Scientist: The target is PutR, a predicted GntR-family regulator of proline utilization from a plant metagenome, possibly just one domain of it.

Target sequence: MGKGPTVVTLSWDVAAQIYKIRLLLEQSAVADCTARLTPKASAKIRAYLSEFKRAYAGDDVNLIIAVSTRLYEEIFSVAGHGVAWEVVQRLNGRISRLRVMTMKSSDRPMTGYQRIEAICNAICVLKDPVQAQRAVAEHINEAAGIAKKILEKEDGTK

Starting minibinder: SDDDIKNLSEDQAYLLYQYIYADDDDGDDSEDEIERKIEIIKDIAKDPDGRKDLRELLDYILQ

This is the structural model for those sequences.
């Protein structure tokens, strides 16, 4: 009897659902993070944004993902959304290959850094929960659009 | 004043480093990691909005 693991191929139908759930949870977290922001949290978010800038300048996709993860962990922690963070991390694990491929894509109207910077500025500079939610939506919708094109290309090369 | 912390002293930058990163699980930063994080904090102090945050933290730490 065969005992090897079965690799589950990610479809766009499943990926789209994951991006939709991420959007809802991340928008809720950035709004509450903004509402509960302290000078310590603001300084820490700014520090992670600077680390992200360095990672992007070095074109180190794995470091970009690692620093981005710590940034969102802080956002969710400040918001008090620990359970939601566990869900987001699990979903991100399911799309980890897509996250790498979308970061490498040249099909971006704005850089990944500019998208994260817009979110952090809405939280820390504008202190505007609605703008933070809008910036998150722009980031996730762009990533989802790139992911769709990637998955469609993979289907078309069969 | 704002001008006083545009160029953080090494002692000020180290206090901010300790406070900002106190909650991280990795408490054993190498000398290179500490230096990198201190440079990031100094860069935050050069931005007017970041400087305001750091001034409030320093006041809290030193009260």
């Amino acid at each position: 009897m065969g005992k090897g693991p079965t690799v589950v191929t990610l479809s766009w139908d499943v990926a789209a659902q994951i991006y939709k759930i991420r959007l809802l949870l991340e928008q809720s977290a950035v709004a509450d993070c903004t509402a509960r922001l302290t000078p310590k949290a603001s300084a820490k978010i700014r520090a992670y944004l600077s680390e992200f800038k360095r990672a992007y300048a070095g074109d180190d996709v794995n470091l970009i993902i690692a620093v981005s993860t710590r940034l969102y962990e802080e956002i969710f922690s400040v918001a008090g959304h620990g359970v939601a963070w566990e869900v987001v991390q699990r979903l991100n694990g399911r799309i980890s290959r897509l996250r790498v491929m979308t970061m490498k894509s040249s099909d971006r109207p704005m850089t990944g850094y500019q998208r994260i910077e817009a979110i952090c500025n809405a939280i820390c500079v504008l202190k505007d929960p609605v703008q933070a939610q809008r910036a998150v939506a722009e980031h996730i919708n762009e990533a989802a659009g790139i992911a769709k094109k990637i998955l469609e290309k993979e289907d078309g090369t069969k | 004043s704002d001008d006083d912390i545009k160029n953080l002293s090494e002692d000020q930058a180290y206090l901010l480093y300790q406070y900002i990163y106190a909650d991280d699980d990795d408490g054993d930063d190498s000398e290179d990691e500490i230096e990198r994080k201190i440079e990031i904090i100094k860069d935050i102090a050069k931005d007017p909005d970041g400087r305001k945050d750091l001034r409030e933290l320093l006041d809290y730490i030193l009260q």

Colleague: All structures and binding effects here are computed estimates, untested by experiment.

Scientist: What happens with I20P and D24R, both in the binder's second helix?

Colleague: The modelled interaction gets far weaker, so the parent sequence stays. In the parent, binder Ile20 rests against target Ala43 and Lys44, while binder Asp24 forms salt bridges with target Lys44 and Arg70. The variant cannot be placed reliably, so its contacts are unknown. Proline may disrupt the helix, and arginine would bring positive charge to a positive patch, but their effects cannot be separated.

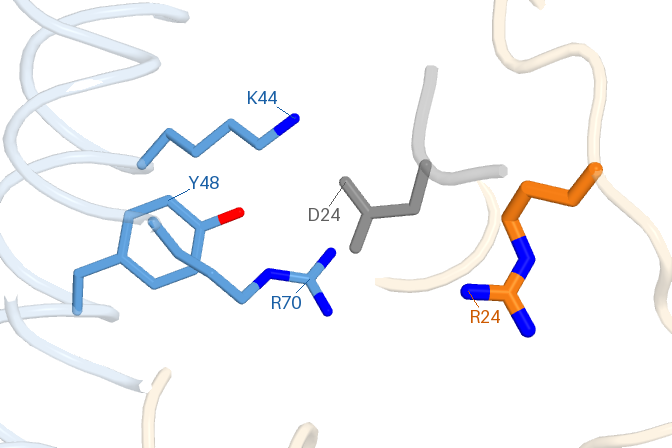
D24R near target Lys44, Tyr48 and Arg70, with the variant overlaid on the parent's pose, the old side chain gray, the new one orange and target residues blue. Throughout, dashed lines are the polar contacts of just the one model drawn; a bond that most other predictions lack is treated as absent in the text.

Scientist: What about I20V, with E56I in the fourth helix?

Colleague: This variant outperforms the parent in silico and becomes the new parent sequence. Binder Val20, though smaller than isoleucine, still meets target Ala43 and Lys44. Binder Ile56 lies against target Pro39, as the glutamate did, and binder Asp53 now touches that proline too. A nonpolar side chain plausibly suits the proline ring better than a charged one, although neither substitution is tested alone.

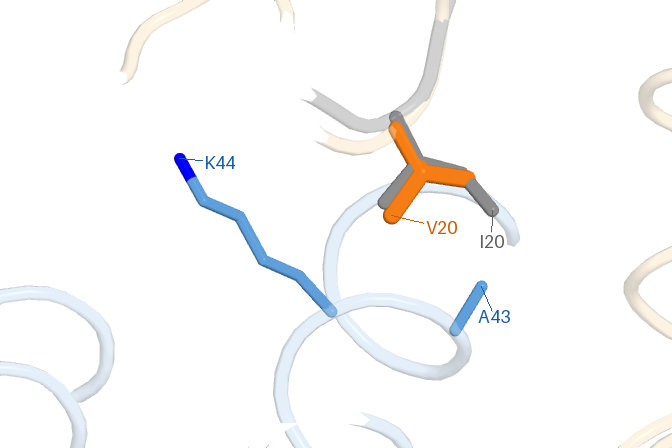
I20V beside target Ala43 and Lys44.

Scientist: How does Y19H, in the second helix, fare?

Colleague: It is predicted to diminish binding and is not kept. Binder Tyr19 lies against target Lys40, whereas histidine only grazes it. The larger tyrosine ring probably covers the lysine's hydrocarbon stretch better, and because this is the only substitution, the loss can be traced to this position.

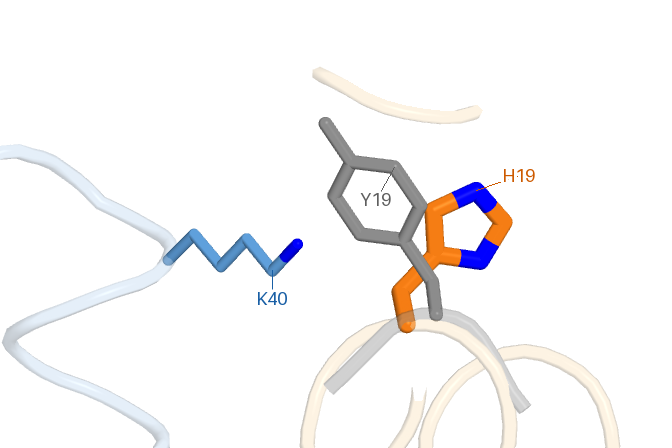
Y19H beside target Lys40.

Scientist: And R36F, in the third helix?

Colleague: The modelled interaction gets stronger, and Phe36 joins the parent sequence. Binder Arg36 sat against target Arg54, putting like charges together. Phenylalanine keeps that contact and also reaches target Glu51. I infer that it relieves repulsion while offering a flat face to both long side chains. Elsewhere, binder Asp43 gains a hydrogen bond to target Ser50, and binder Asp53 loses its contact with target Pro39.

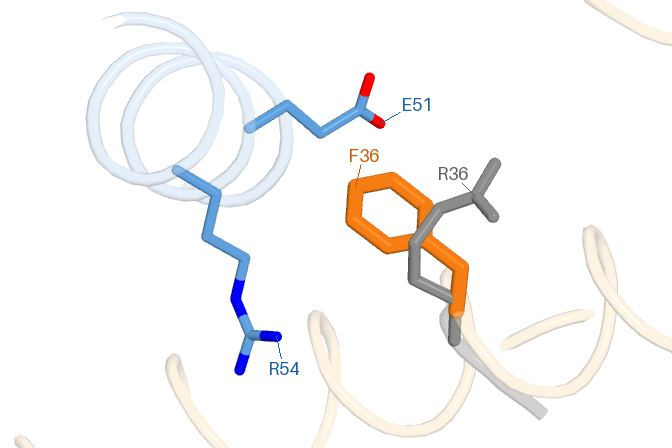
R36F with target Glu51 and Arg54.

Scientist: What do Q12N in the second helix and I44V in the third do?

Colleague: Together they are predicted to boost binding, and both carry forward. Binder position 12 has no lasting contact with the target as either glutamine or asparagine. Binder Val44 nestles against target Arg46 and Ala47, just as isoleucine did. The smaller branched side chain might fit more comfortably, but the contacts do not explain the gain, and neither substitution can claim it alone.

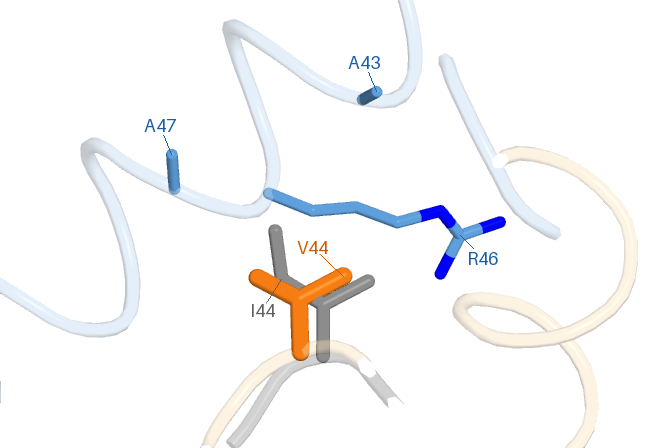
I44V near target Ala43, Arg46 and Ala47.

Scientist: How about P48E and L57I, both in the fourth helix?

Colleague: Predicted binding is about the same, so the parent sequence stays. Neither proline nor glutamate at binder position 48 engages the target consistently. Binder Leu57 covers target Pro39 and Lys40, while isoleucine in this variant retains only Pro39. The pair seems tolerated, perhaps because a nonpolar side chain of the same size still sits against the proline.

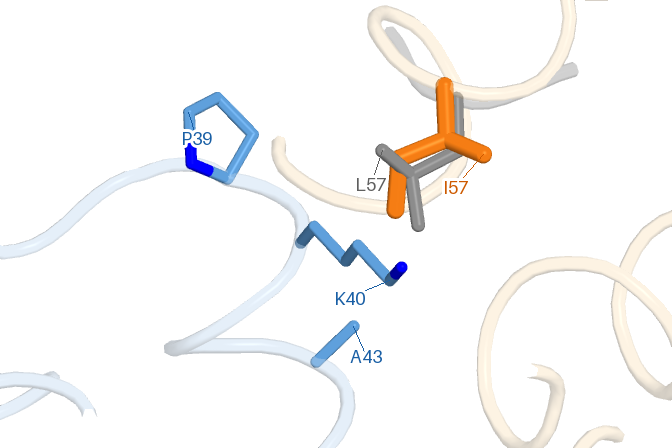
L57I near target Pro39, Lys40 and Ala43.

Scientist: What comes of D4E in the first helix and D11E in the second?

Colleague: The variant performs on a par with the parent in silico and is not adopted. Both substitutions lengthen an acidic side chain while preserving its charge. Neither binder position makes a persistent target contact before or after, which fits the lack of effect.

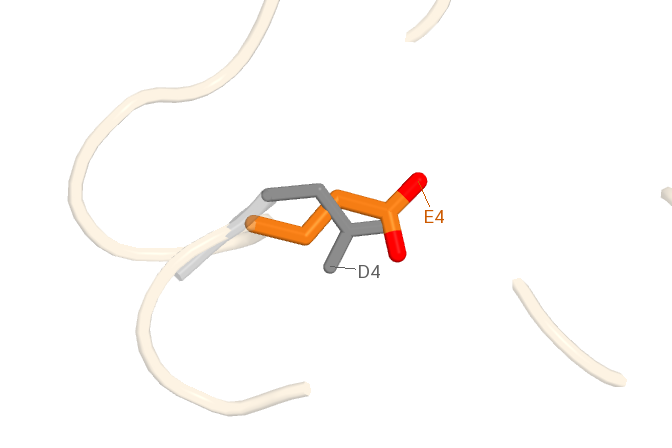
D4E, with no target residue close enough to be drawn.

Scientist: And S1G at the binder's amino terminus, with E39D in the third helix?

Colleague: The modelled interaction is essentially unchanged, and neither is kept. Binder position 1 has no stable target contact in either form. Binder Glu39 only skims target Arg54, as does the shorter aspartate, so there is probably little to lose. Binder Ile40 picks up a contact with that arginine, without evident benefit.

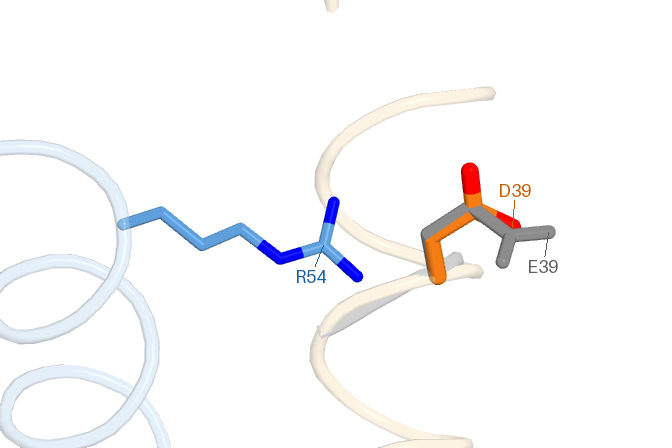
E39D near target Arg54.

Scientist: What is the result of D24E together with I56A?

Colleague: This variant underperforms in silico and is set aside. In the current parent, binder Asp24 forms a salt bridge with target Lys44 and a hydrogen bond with target Tyr48. The longer glutamate keeps the hydrogen bond, but pairs with target Arg70 instead of Lys44 and comes close to the like charge of target Glu51. Binder Ala56 still touches target Pro39, though with less side chain to offer.

Scientist: Does anything shift around them?

Colleague: Binder Val20 loses target Ala43 and binder Leu57 loses target Pro39, while binder Ile40 gains target Arg54. Charge repulsion and thinner nonpolar coverage are both plausible causes, and this variant cannot distinguish them.

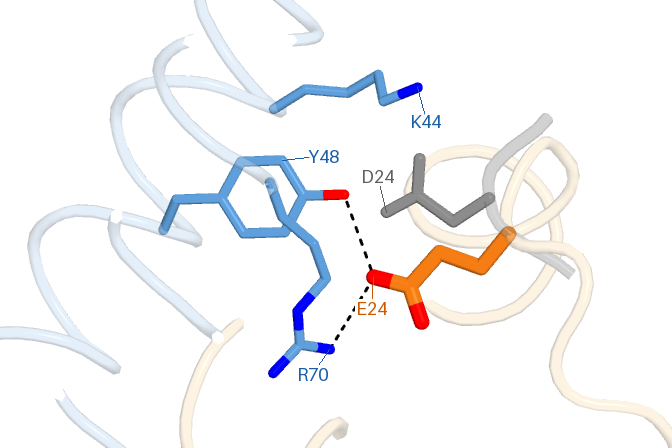
D24E among target Lys44, Tyr48 and Arg70.

Scientist: How do L54E and L57Y, in the fourth helix, turn out?

Colleague: They are predicted to diminish binding sharply, and the parent sequence stands. In the parent, binder Leu54 just brushes target Ala43, and binder Leu57 lies across target Pro39 and Lys40. The variant has no dependable bound arrangement to inspect. Glutamate might disturb nonpolar packing within the binder, or tyrosine might be too bulky for the space that leucine fills, but both explanations are conjecture.

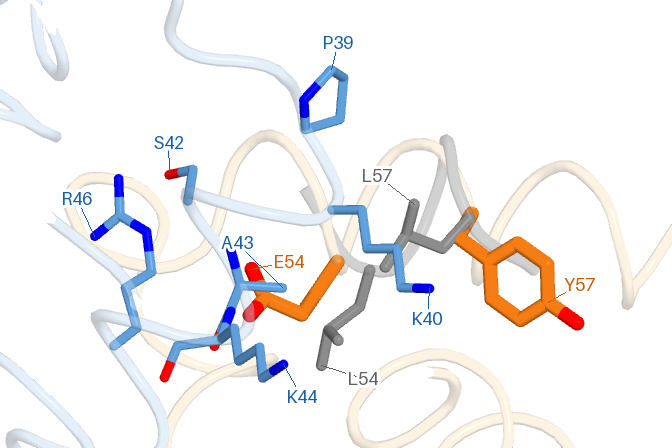
L57Y and L54E overlaid on the parent's pose, near target Pro39, Lys40, Ser42, Ala43, Lys44 and Arg46.

Scientist: What about Y17M in the second helix and E31D in the third?

Colleague: Predicted binding hardly moves, so neither carries forward. Binder positions 17 and 31 lack sustained contact with the target, whichever of these residues they hold. Even giving up an aromatic ring appears tolerated here, in contrast to binder Tyr19 on the same helix.

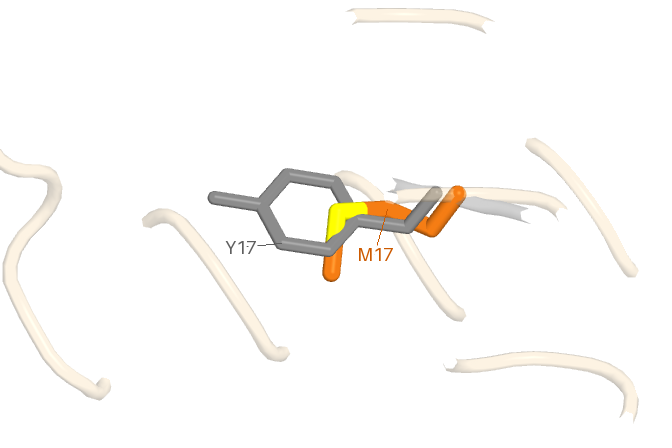
Y17M, with no target residue near enough to appear.

Scientist: What if E39D is paired with K46Q, also in the third helix?

Colleague: The variant roughly matches the parent in silico and does not replace it. Binder Asp39 again makes only a glancing contact with target Arg54, and binder Ile40 again gains contact with that arginine. Binder position 46 does not engage the target steadily as lysine or glutamine, so its charge seems dispensable.

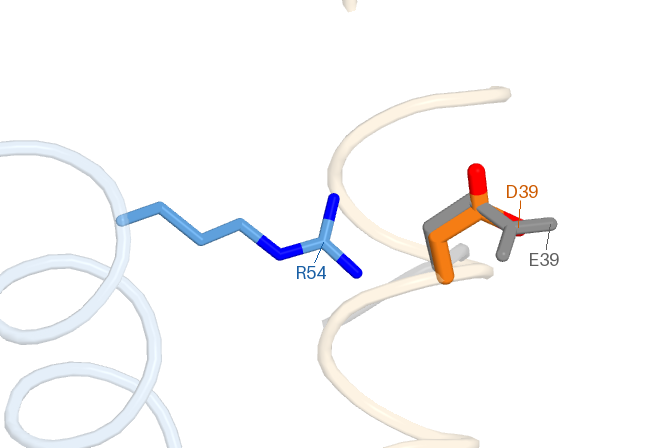
E39D beside target Arg54.

Scientist: And F36Y with I40T, along that same helix?

Colleague: The modelled interaction gets much weaker, and both are discarded. Binder Tyr36 meets target Glu51 and Arg54, as phenylalanine does. Binder Ile40 spans target Ala47, Ser50 and Glu51, whereas threonine keeps Ala47 and Glu51, loses Ser50 and adds a hydrogen bond to Arg54.

Scientist: Why would a new hydrogen bond not compensate?

Colleague: A polar group gives up bonds to water on entering an interface, so a new hydrogen bond may bring little net gain. Threonine also offers less nonpolar surface than isoleucine. That makes binder position 40 a reasonable suspect, but the added hydroxyl on Tyr36 could contribute too.

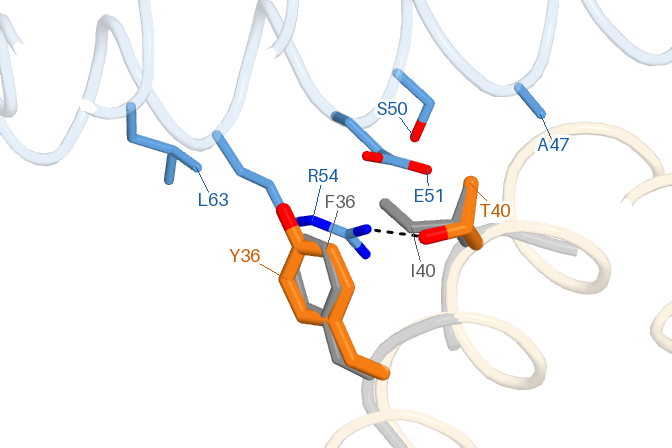
I40T and F36Y near target Ala47, Ser50, Glu51, Arg54 and Leu63.

Scientist: What does L57I do by itself?

Colleague: It leaves predicted binding about level, so the parent sequence keeps leucine. Here binder Ile57 touches both target Pro39 and Lys40, as leucine does, and binder Ile40 adds a contact with target Arg54. Taken with the earlier variant containing L57I, this suggests that either branching pattern suits the site.

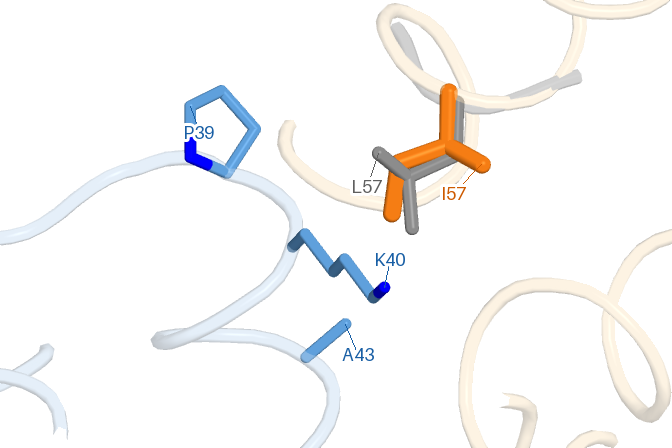
L57I alongside target Pro39, Lys40 and Ala43.

Scientist: How about Q18K in the second helix, with D47T in the loop after the third?

Colleague: The modelled interaction holds roughly steady, and the parent is retained. Binder position 18 has no regular target contact before or after. Binder Asp47 forms a salt bridge with target Arg46, which threonine gives up without replacing. In the parent, binder Asp53 also pairs with that arginine, which may make the loop's contribution redundant.

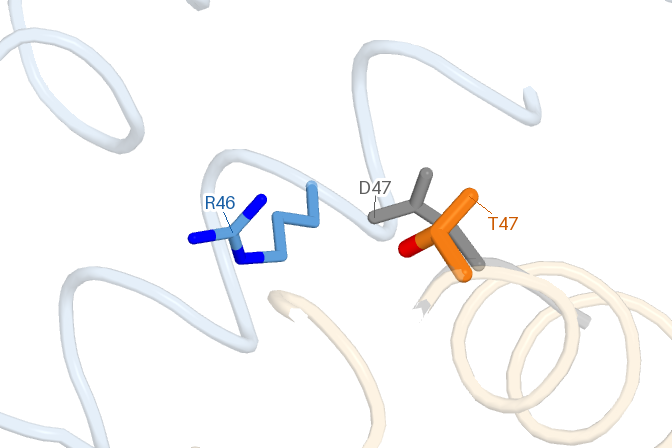
D47T near target Arg46.

Scientist: And D47T combined with D32E, in the third helix?

Colleague: This variant is also comparable to the parent in silico and is not taken up. Neither acid at binder position 32 keeps in touch with the target, and binder Thr47 again lacks the salt bridge to target Arg46. Seeing this with different accompanying substitutions supports the inference that the bridge adds little.

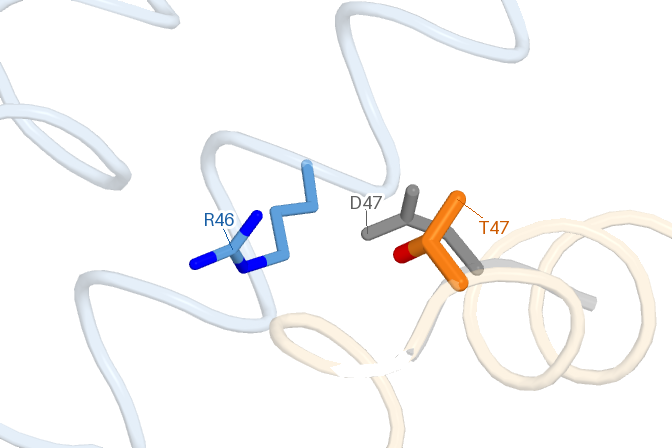
D47T beside target Arg46.

Scientist: Which design comes out best overall?

Colleague: The parent sequence carrying Q12N, I20V, R36F, I44V and E56I. It far outperforms the starting design in silico, and its interface is predicted with confidence.

Final sequence: SDDDIKNLSEDNAYLLYQYVYADDDDGDDSEDEIEFKIEIIKDVAKDPDGRKDLRILLDYILQ

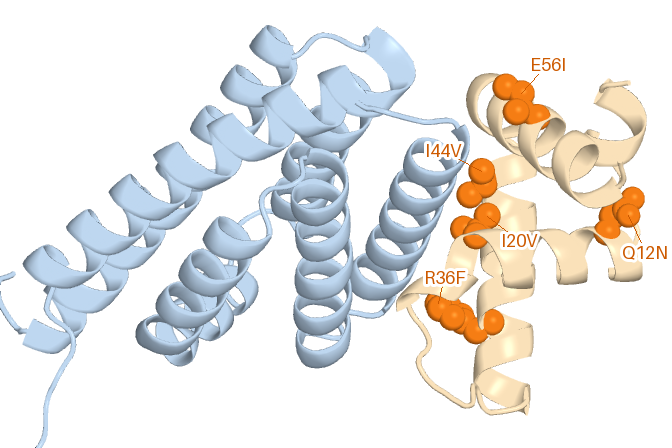
The whole final complex, with the target pale blue, the binder pale orange and side chains that differ from the start as orange spheres.

Scientist: So what does this target want from a binder?

Colleague: The predictions favor nonpolar coverage of the helical face from target Pro39 to Arg54. Branched side chains supply much of it: binder Val20 against target Ala43 and Lys44, binder Ile40 and Val44 around target Ala47, and binder Ile56 with leucine or isoleucine at 57 over target Pro39. The clearest single-substitution evidence favors aromatic rings, with binder Phe36 against target Glu51 and Arg54, and binder Tyr19 against target Lys40.

Polar partners complete the modelled interface. Binder Asp23 pairs with target Lys40, Asp24 with target Lys44 and Tyr48, Asp43 with target Ser50 and Arg54, and Asp53 with target Ser42 and Arg46. Binder Tyr21 hydrogen-bonds to target Glu51. None of these is tested alone, and the loop salt bridge from binder Asp47 appears optional.

The predictions argue against histidine at binder position 19 and arginine at 36. More tentatively, since the evidence comes from paired substitutions, they disfavor proline at 20, a longer or positive side chain at 24, tyrosine at 36 or 57, threonine at 40, glutamate at 54 and alanine at 56.